Client: The target is an HTH hxlR-type domain-containing protein from Polaribacter.

Target sequence: MDPNSLQTKSVKPHRSCAIAESIRVLGDKWSLLIMRDVILYKKCRFKEFKGSREKIATNILASRLKFLLEEGLLRKLDPTGTKKSTRYIATSAGLLVLPIIMEMYMFSINTVDKTALDTAQTLVREKFSVDRHLFEENRKAAYLDFVEELSELILT

Starting minibinder: MLSKEQRIAMVENELLFLLMNYSDYEKNKDEYDWDDPEDKEFHDITFKKIEEKMEELEKILKE

Computed backbone of the complex, before any changes:
Amino acid sequence: MDPNSLQTKSVKPHRSCAIAESIRVLGDKWSLLIMRDVILYKKCRFKEFKGSREKIATNILASRLKFLLEEGLLRKLDPTGTKKSTRYIATSAGLLVLPIIMEMYMFSINTVDKTALDTAQTLVREKFSVDRHLFEENRKAAYLDFVEELSELILT
Amino acid sequence: MLSKEQRIAMVENELLFLLMNYSDYEKNKDEYDWDDPEDKEFHDITFKKIEEKMEELEKILKE
Repeated sequence: MDPNSLQTKSVKPHRSCAIAESIRVLGDKWSLLIMRDVILYKKCRFKEFKGSREKIATNILASRLKFLLEEGLLRKLDPTGTKKSTRYIATSAGLLVLPIIMEMYMFSINTVDKTALDTAQTLVREKFSVDRHLFEENRKAAYLDFVEELSELILT
Repeated sequence: MLSKEQRIAMVENELLFLLMNYSDYEKNKDEYDWDDPEDKEFHDITFKKIEEKMEELEKILKE
């Protein structure tokens, strides 16, 4: 159907492919590492993100947190400012990043020499592959429980 | 209907990630002030969760 090129061009809007859009939002090293820290490590304050082993520069962290808020992957838990430090938490959209992070983790541990894995990495590899969906749902539930607890502490 | 093995794996995974956060804190503990209520809150939540999950794992292993 060669004439369909006109039909395709009439389709609006002109957007990049979905993978390219995901790369725009998540393709920065720091965006993914921050979302990992939020969802898996349950970090929520600026100083906690600064403590990650990857050692993000202060100005980069500030700009990346602002970007993640603007893109709707993070939100502020207490927008009225009753606490000294901002608490950053994942939105429902932000939680969709969890499966992506887990695939990146599995990619890394499956591409290294098995003798290079430490005991913890070996255990995660074995346990994670038993039931991937159960693992991800458990992590999501644990995160939501953490957010609920954090919200209760703000009220006190 | 979670098996014993599944329950162990879920608790072990949660402990792993809590301990990764604790490790980052330990390497940077000079940035934390125990007289600061927000830093105390962080510590209490993290340590309480680690203790709870260690107790949960112990109970499952004794089944």

Consultant: Every structure here, and every gain, loss or tie, is calculated rather than measured.

Client: What does Phe17Tyr/Glu41Arg do to the binder?

Consultant: It gives a much poorer predicted binder, with no reliable placement on the target. In the parent sequence, Phe17 rests against the target's Leu40, Tyr41, Phe135 and Arg139, while Glu41 pairs with its Lys83 and Arg87. Charge reversal there may cause repulsion, though the added hydroxyl could also matter.

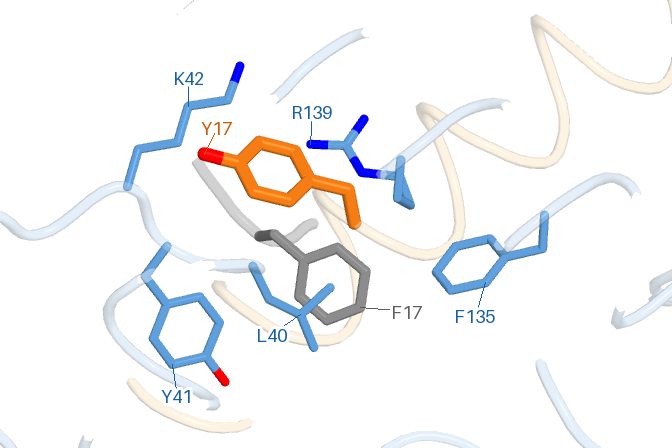
Phe17Tyr near target Leu40, Tyr41 and Phe135, with the old side chain gray, the new one orange and target residues blue. Only one of the repeated predictions is pictured each time, with dashes for its possible hydrogen bonds; some don't hold up in repeat predictions, and the text doesn't count them.

Client: And Asp24Ser/Glu41Gln?

Consultant: This variant is also a much poorer predicted binder. Position 24 gives up its salt bridge to target Lys43, and position 41 its bridges to target Lys83 and Arg87. Neutral side chains probably suit these basic patches less well.

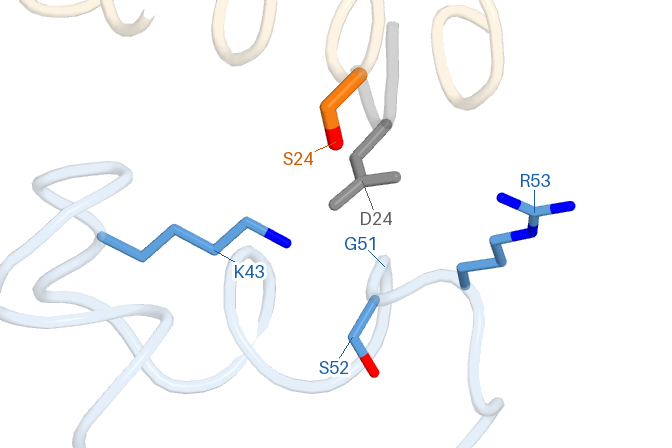
Asp24Ser beside target Lys43 and Gly51.

Client: How about Glu12Arg/Asn21Glu?

Consultant: The result is a far poorer predicted binder that finds no dependable pose. In the parent sequence, Glu12 grazes target Lys127, and Asn21 hydrogen-bonds to the backbone of target Tyr41. Without new contacts to compare, the cause stays unclear.

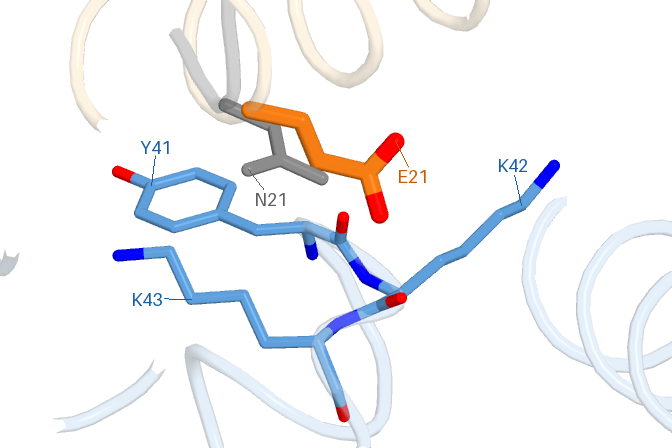
Asn21Glu, overlaid on the earlier pose, near target Tyr41, Lys42 and Lys43.

Client: What comes of Asn13Thr/Ile45Trp?

Consultant: A better predicted binder, which becomes the parent sequence. Thr13 keeps the contact with target Phe135 and adds Arg139. Trp45 retains target Phe146, trades Leu153 for Lys42 and hydrogen-bonds to Glu149. An indole offers both a broad face and a donor, which plausibly suits this mixed surface, but either change could be responsible.

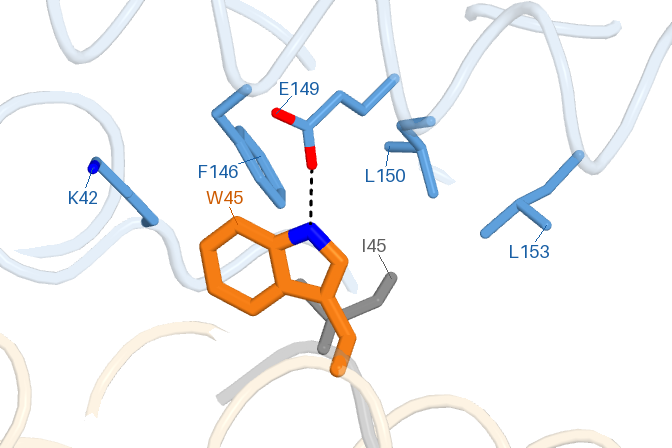
Ile45Trp among target Lys42, Phe146 and Glu149.

Client: What about Met20Ile/Asp24Trp?

Consultant: That makes a much poorer predicted binder. Ile20 still touches target Tyr41 and adds Ala120. Trp24 lies against target Lys43 and Gly51 but cannot form the aspartate's salt bridge, so packing may be no substitute for charge. Binder Leu2 also leaves target Leu134.

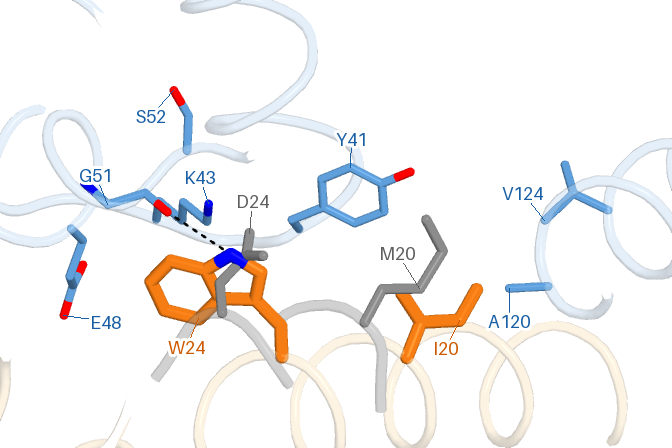
Met20Ile and Asp24Trp near target Tyr41, Lys43, Gly51 and Ala120.

Client: And Phe17Tyr/Tyr32Arg?

Consultant: The variant is a poorer predicted binder. Tyr17 holds target Leu40, Tyr41 and Arg139 but not Phe135. Tyr32 leans on target Lys47, whereas Arg32 finds no stable partner, perhaps because like charges repel.

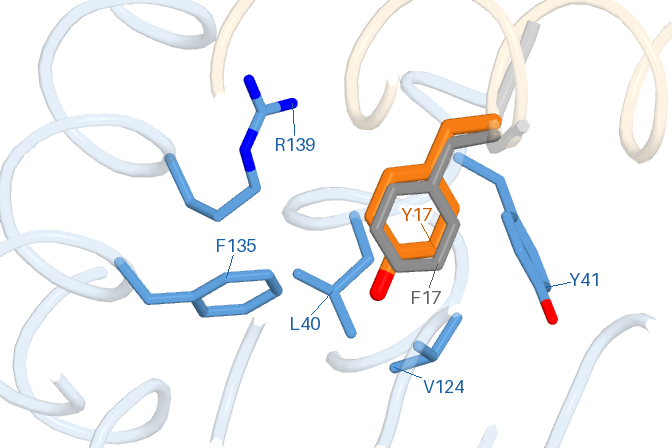
Phe17Tyr with target Leu40, Tyr41, Phe135 and Arg139.

Client: How does Phe17Met/Asp24Ser fare?

Consultant: It is a far poorer predicted binder. Met17 keeps the ring's partners apart from target Phe135. Ser24 hydrogen-bonds to target Lys43 and the Gly51 backbone, but the salt bridge is again missing, a likely contributor.

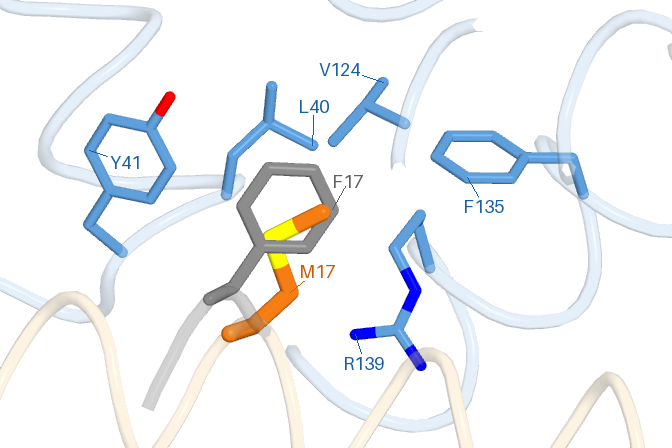
Phe17Met against target Leu40, Tyr41, Phe135 and Arg139.

Client: What about Leu2Phe/Gln6His/Glu38Ser?

Consultant: Together they yield a much poorer predicted binder. Positions 2 and 6 still touch target Leu134. Glu38 hydrogen-bonds to target Lys84 and Ser85 and pairs with Arg87, while Ser38 keeps only a hydrogen bond to Arg87. Losing that network seems the likeliest cost.

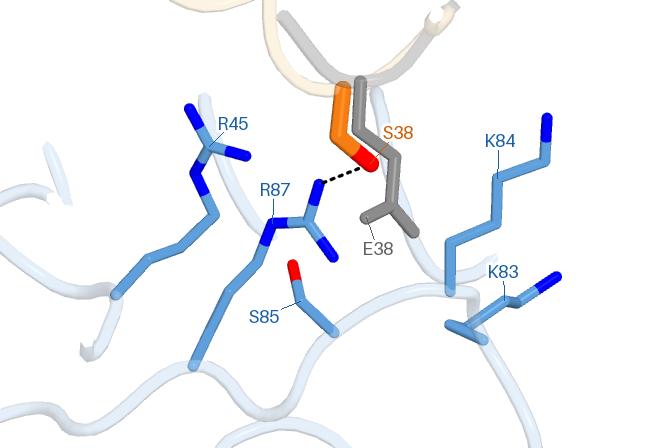
Glu38Ser near target Lys84, Ser85 and Arg87.

Client: And Glu14Tyr/Asn28Leu/Asp39Gln?

Consultant: Here the prediction is a far poorer binder, in a shifted pose. Tyr14 packs against target Lys42 and Ala142, replacing salt bridges to Lys42 and Arg139. Leu28 swaps a backbone hydrogen bond with target Gly51 for contact with Arg53. Gln39 still touches target Lys47 but lacks the ionic links to it and Arg45. The lost charges may have anchored the pose.

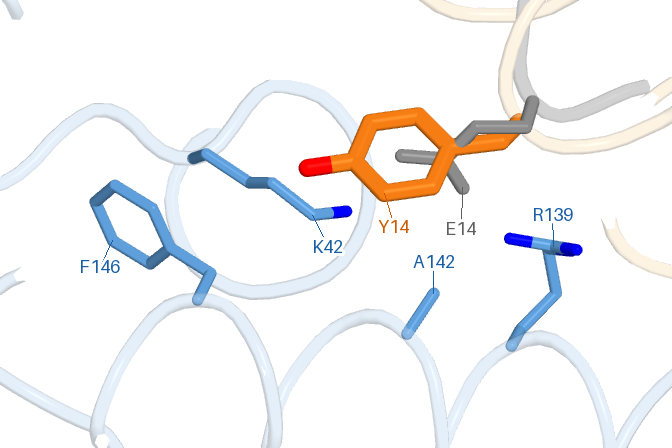
Glu14Tyr near target Lys42, Arg139 and Ala142.

Client: What does Tyr32Phe/Glu38Arg/Lys49Arg give?

Consultant: A poorer predicted binder. Phe32 preserves contact with target Lys47, and Arg49 still pairs with target Glu149 while adding Phe146. Arg38, however, abandons the glutamate's network and only brushes target Lys83, as might be expected of a positive charge among basic residues.

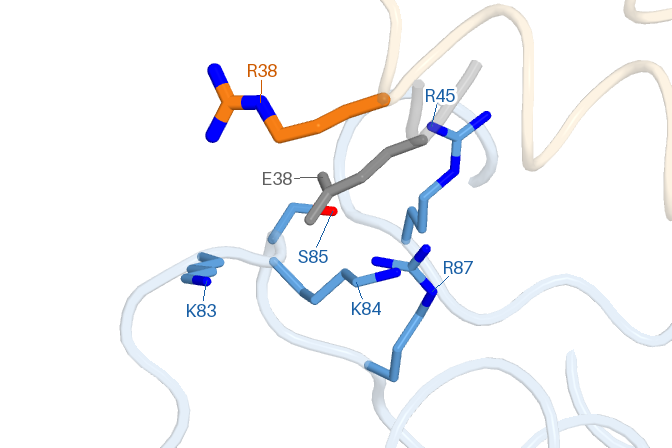
Glu38Arg near target Lys83, Lys84, Ser85 and Arg87.

Client: How about Asn21Lys/Glu31Asp?

Consultant: This pair produces a better predicted binder and is carried forward. Position 21 moves its backbone hydrogen bond from target Tyr41 to Lys42, while Asp31 loses the one to target Lys47. Elsewhere, binder Tyr25 hydrogen-bonds to target Glu48, and binder Glu38 pairs with target Arg45 while leaving Lys84. The benefit may be partly indirect.

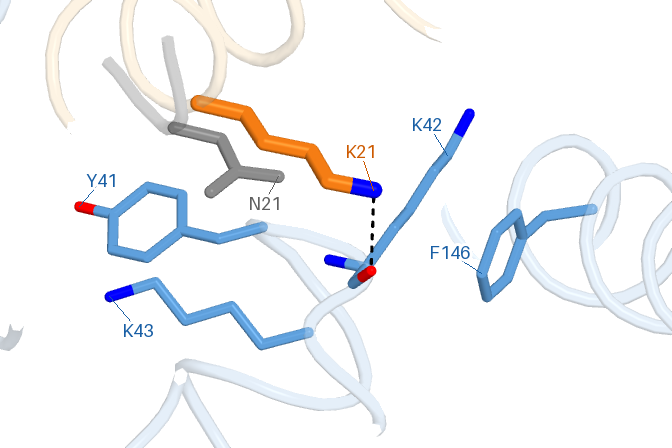
Asn21Lys beside target Tyr41, Lys42 and Lys43.

Client: And Met10Ser/Glu38Ser?

Consultant: It is a poorer predicted binder than the new parent sequence. Ser10 stays against target Asn138 and adds hydrogen bonds to it and Arg139. Ser38 hydrogen-bonds to target Arg45 and Arg87 in place of salt bridges, and loses Ser85, again suggesting that charge matters here.

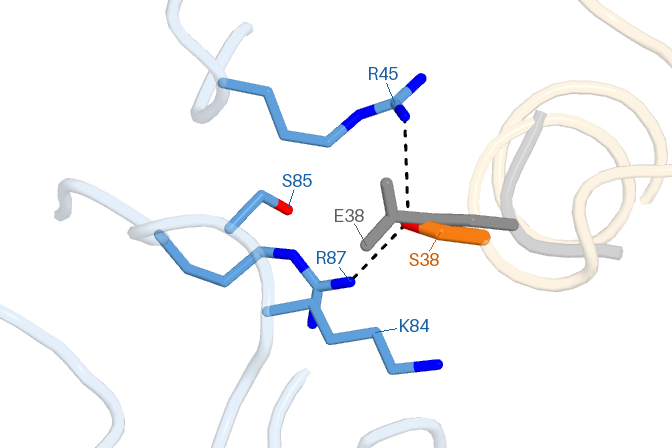
Glu38Ser with target Arg45, Ser85 and Arg87.

Client: What about Met10Tyr/Glu14Met?

Consultant: A much poorer predicted binder results. Tyr10 gains hydrogen bonds to target Asp145 and the Ala141 backbone, but Met14 merely touches target Ala142, without the bridges to Lys42 and Arg139. The binder's N-terminal end also releases target Leu134.

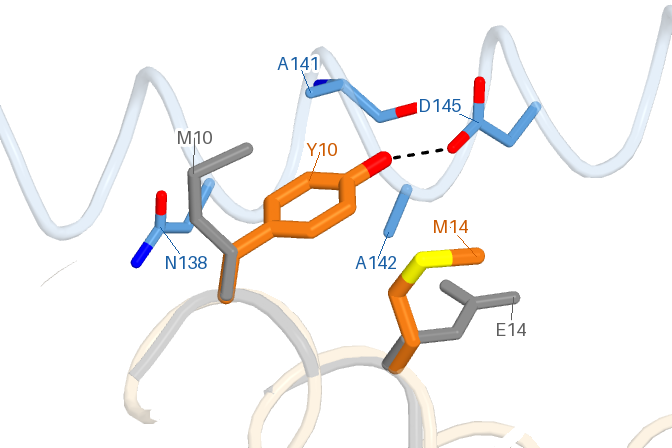
Met10Tyr and Glu14Met near target Asn138, Ala141, Ala142 and Asp145, with the old binder overlaid on the new pose.

Client: And Gln6Glu/Glu14Gln?

Consultant: This too is a far poorer predicted binder. Position 6 loses target Leu134, and Gln14 settles against target Ala142 instead of pairing with Lys42 and Arg139. Glutamine is about glutamate's size, which points to the missing charge, although that change is never tested alone.

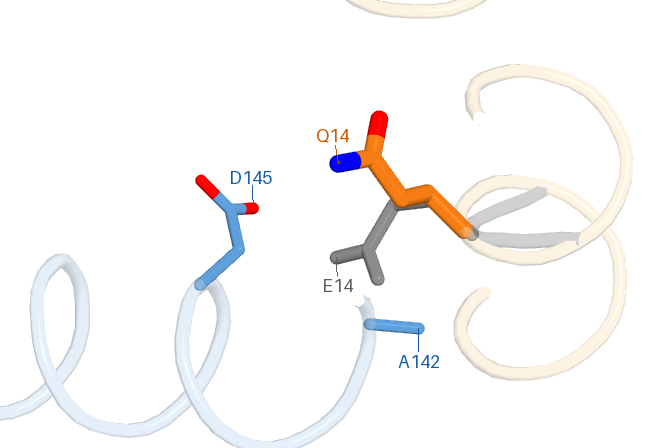
Glu14Gln near target Ala142 and Asp145, with the old binder overlaid on the new pose.

Client: What happens with Met20Gly/Glu38Asp/Phe42Ala?

Consultant: The variant is a better predicted binder and takes over as the parent sequence. Asp38 keeps the links to target Arg45, Arg87 and Ser85 and adds contact with Lys84, so a shorter acid appears sufficient. Gly20 largely gives up target Tyr41, and Ala42 sheds the ring's packing against target Cys44, Arg45, Arg87 and Leu150. Binder Glu41 gains a salt bridge to target Lys84, but the contacts do not clearly explain the improvement.

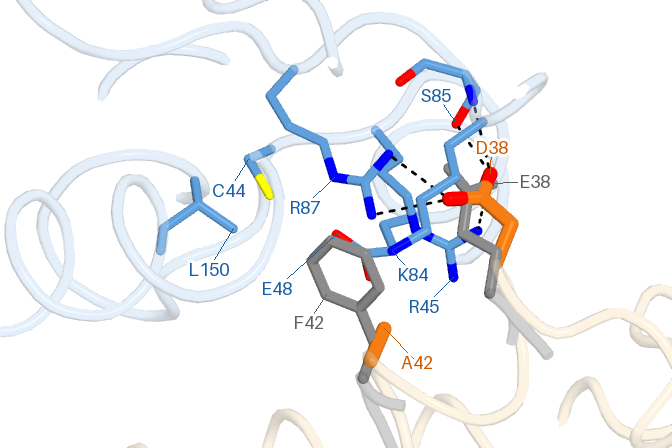
Glu38Asp and Phe42Ala near target Cys44, Arg45, Ser85, Arg87 and Leu150.

Client: How about Asp39Gln/Ala42Gln?

Consultant: That is a much poorer predicted binder, and its pose moves. Gln39 touches target Gly51 rather than pairing with Arg45 and Lys47, while Gln42 presses against target Glu48 where alanine hardly reaches. Both variants with Gln39 shift, suggesting that the aspartate helps position the binder.

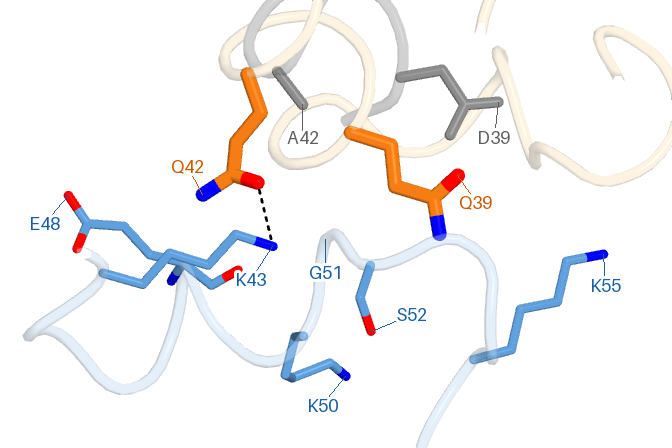
Asp39Gln and Ala42Gln near target Glu48 and Gly51, with the old binder overlaid on the new pose.

Client: And Ala9Ser/Met10Arg?

Consultant: It is neither a clearly better nor a clearly poorer predicted binder, so the parent sequence stays. Ser9 turns a glancing contact with target Lys127 into a hydrogen bond. Arg10 keeps target Asn138, and its backbone hydrogen-bonds to Arg139. These additions bring no evident net gain.

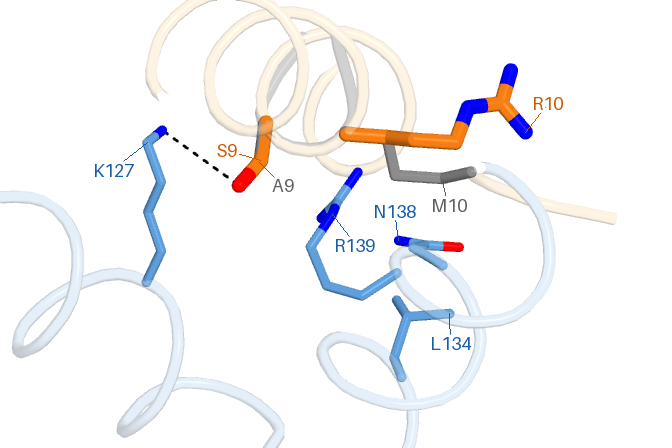
Ala9Ser and Met10Arg near target Lys127, Asn138 and Arg139.

Client: Which design comes out best overall?

Consultant: The one carrying Asn13Thr/Met20Gly/Asn21Lys/Glu31Asp/Glu38Asp/Phe42Ala/Ile45Trp. It is a far better predicted binder than the starting design, with a confidently modelled interface.

Final sequence: MLSKEQRIAMVETELLFLLGKYSDYEKNKDDYDWDDPDDKEAHDWTFKKIEEKMEELEKILKE

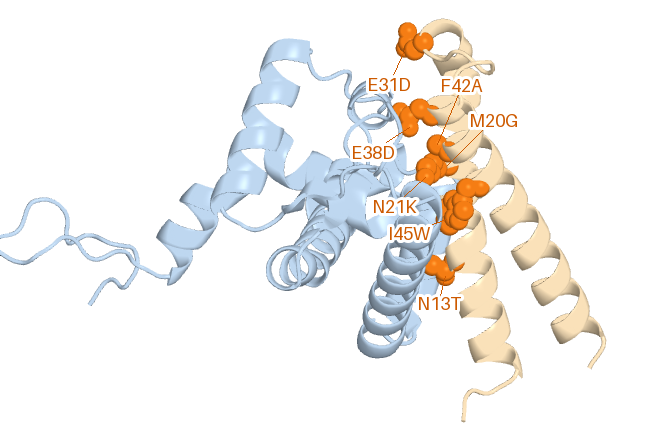
The final complex, with the target pale blue, the binder pale orange and side chains that differ from the start as orange spheres.

Client: So what does this target want from a binder?

Consultant: The predictions chiefly favor acids facing its basic residues: binder Glu14 at target Lys42 and Arg139, Asp24 at Lys43, Asp38 at Arg45 and Arg87, Asp39 at Arg45 and Lys47, and Glu41 near Lys84. They also favor aromatic packing, with binder Phe17 against target Leu40 and Tyr41, Tyr32 against Lys47, and Trp45 against Lys42 and Phe146 while hydrogen-bonding to Glu149.

Binder Thr13 and Lys21 belong to improved variants, small residues suffice at 20 and 42, and positions 9 and 10 seem to allow some variation. Since changes always come in groups, each preference is an inference. The predictions argue most consistently against replacing Phe17, and against neutralizing or reversing those acids, even when the replacement offers new packing or hydrogen bonds.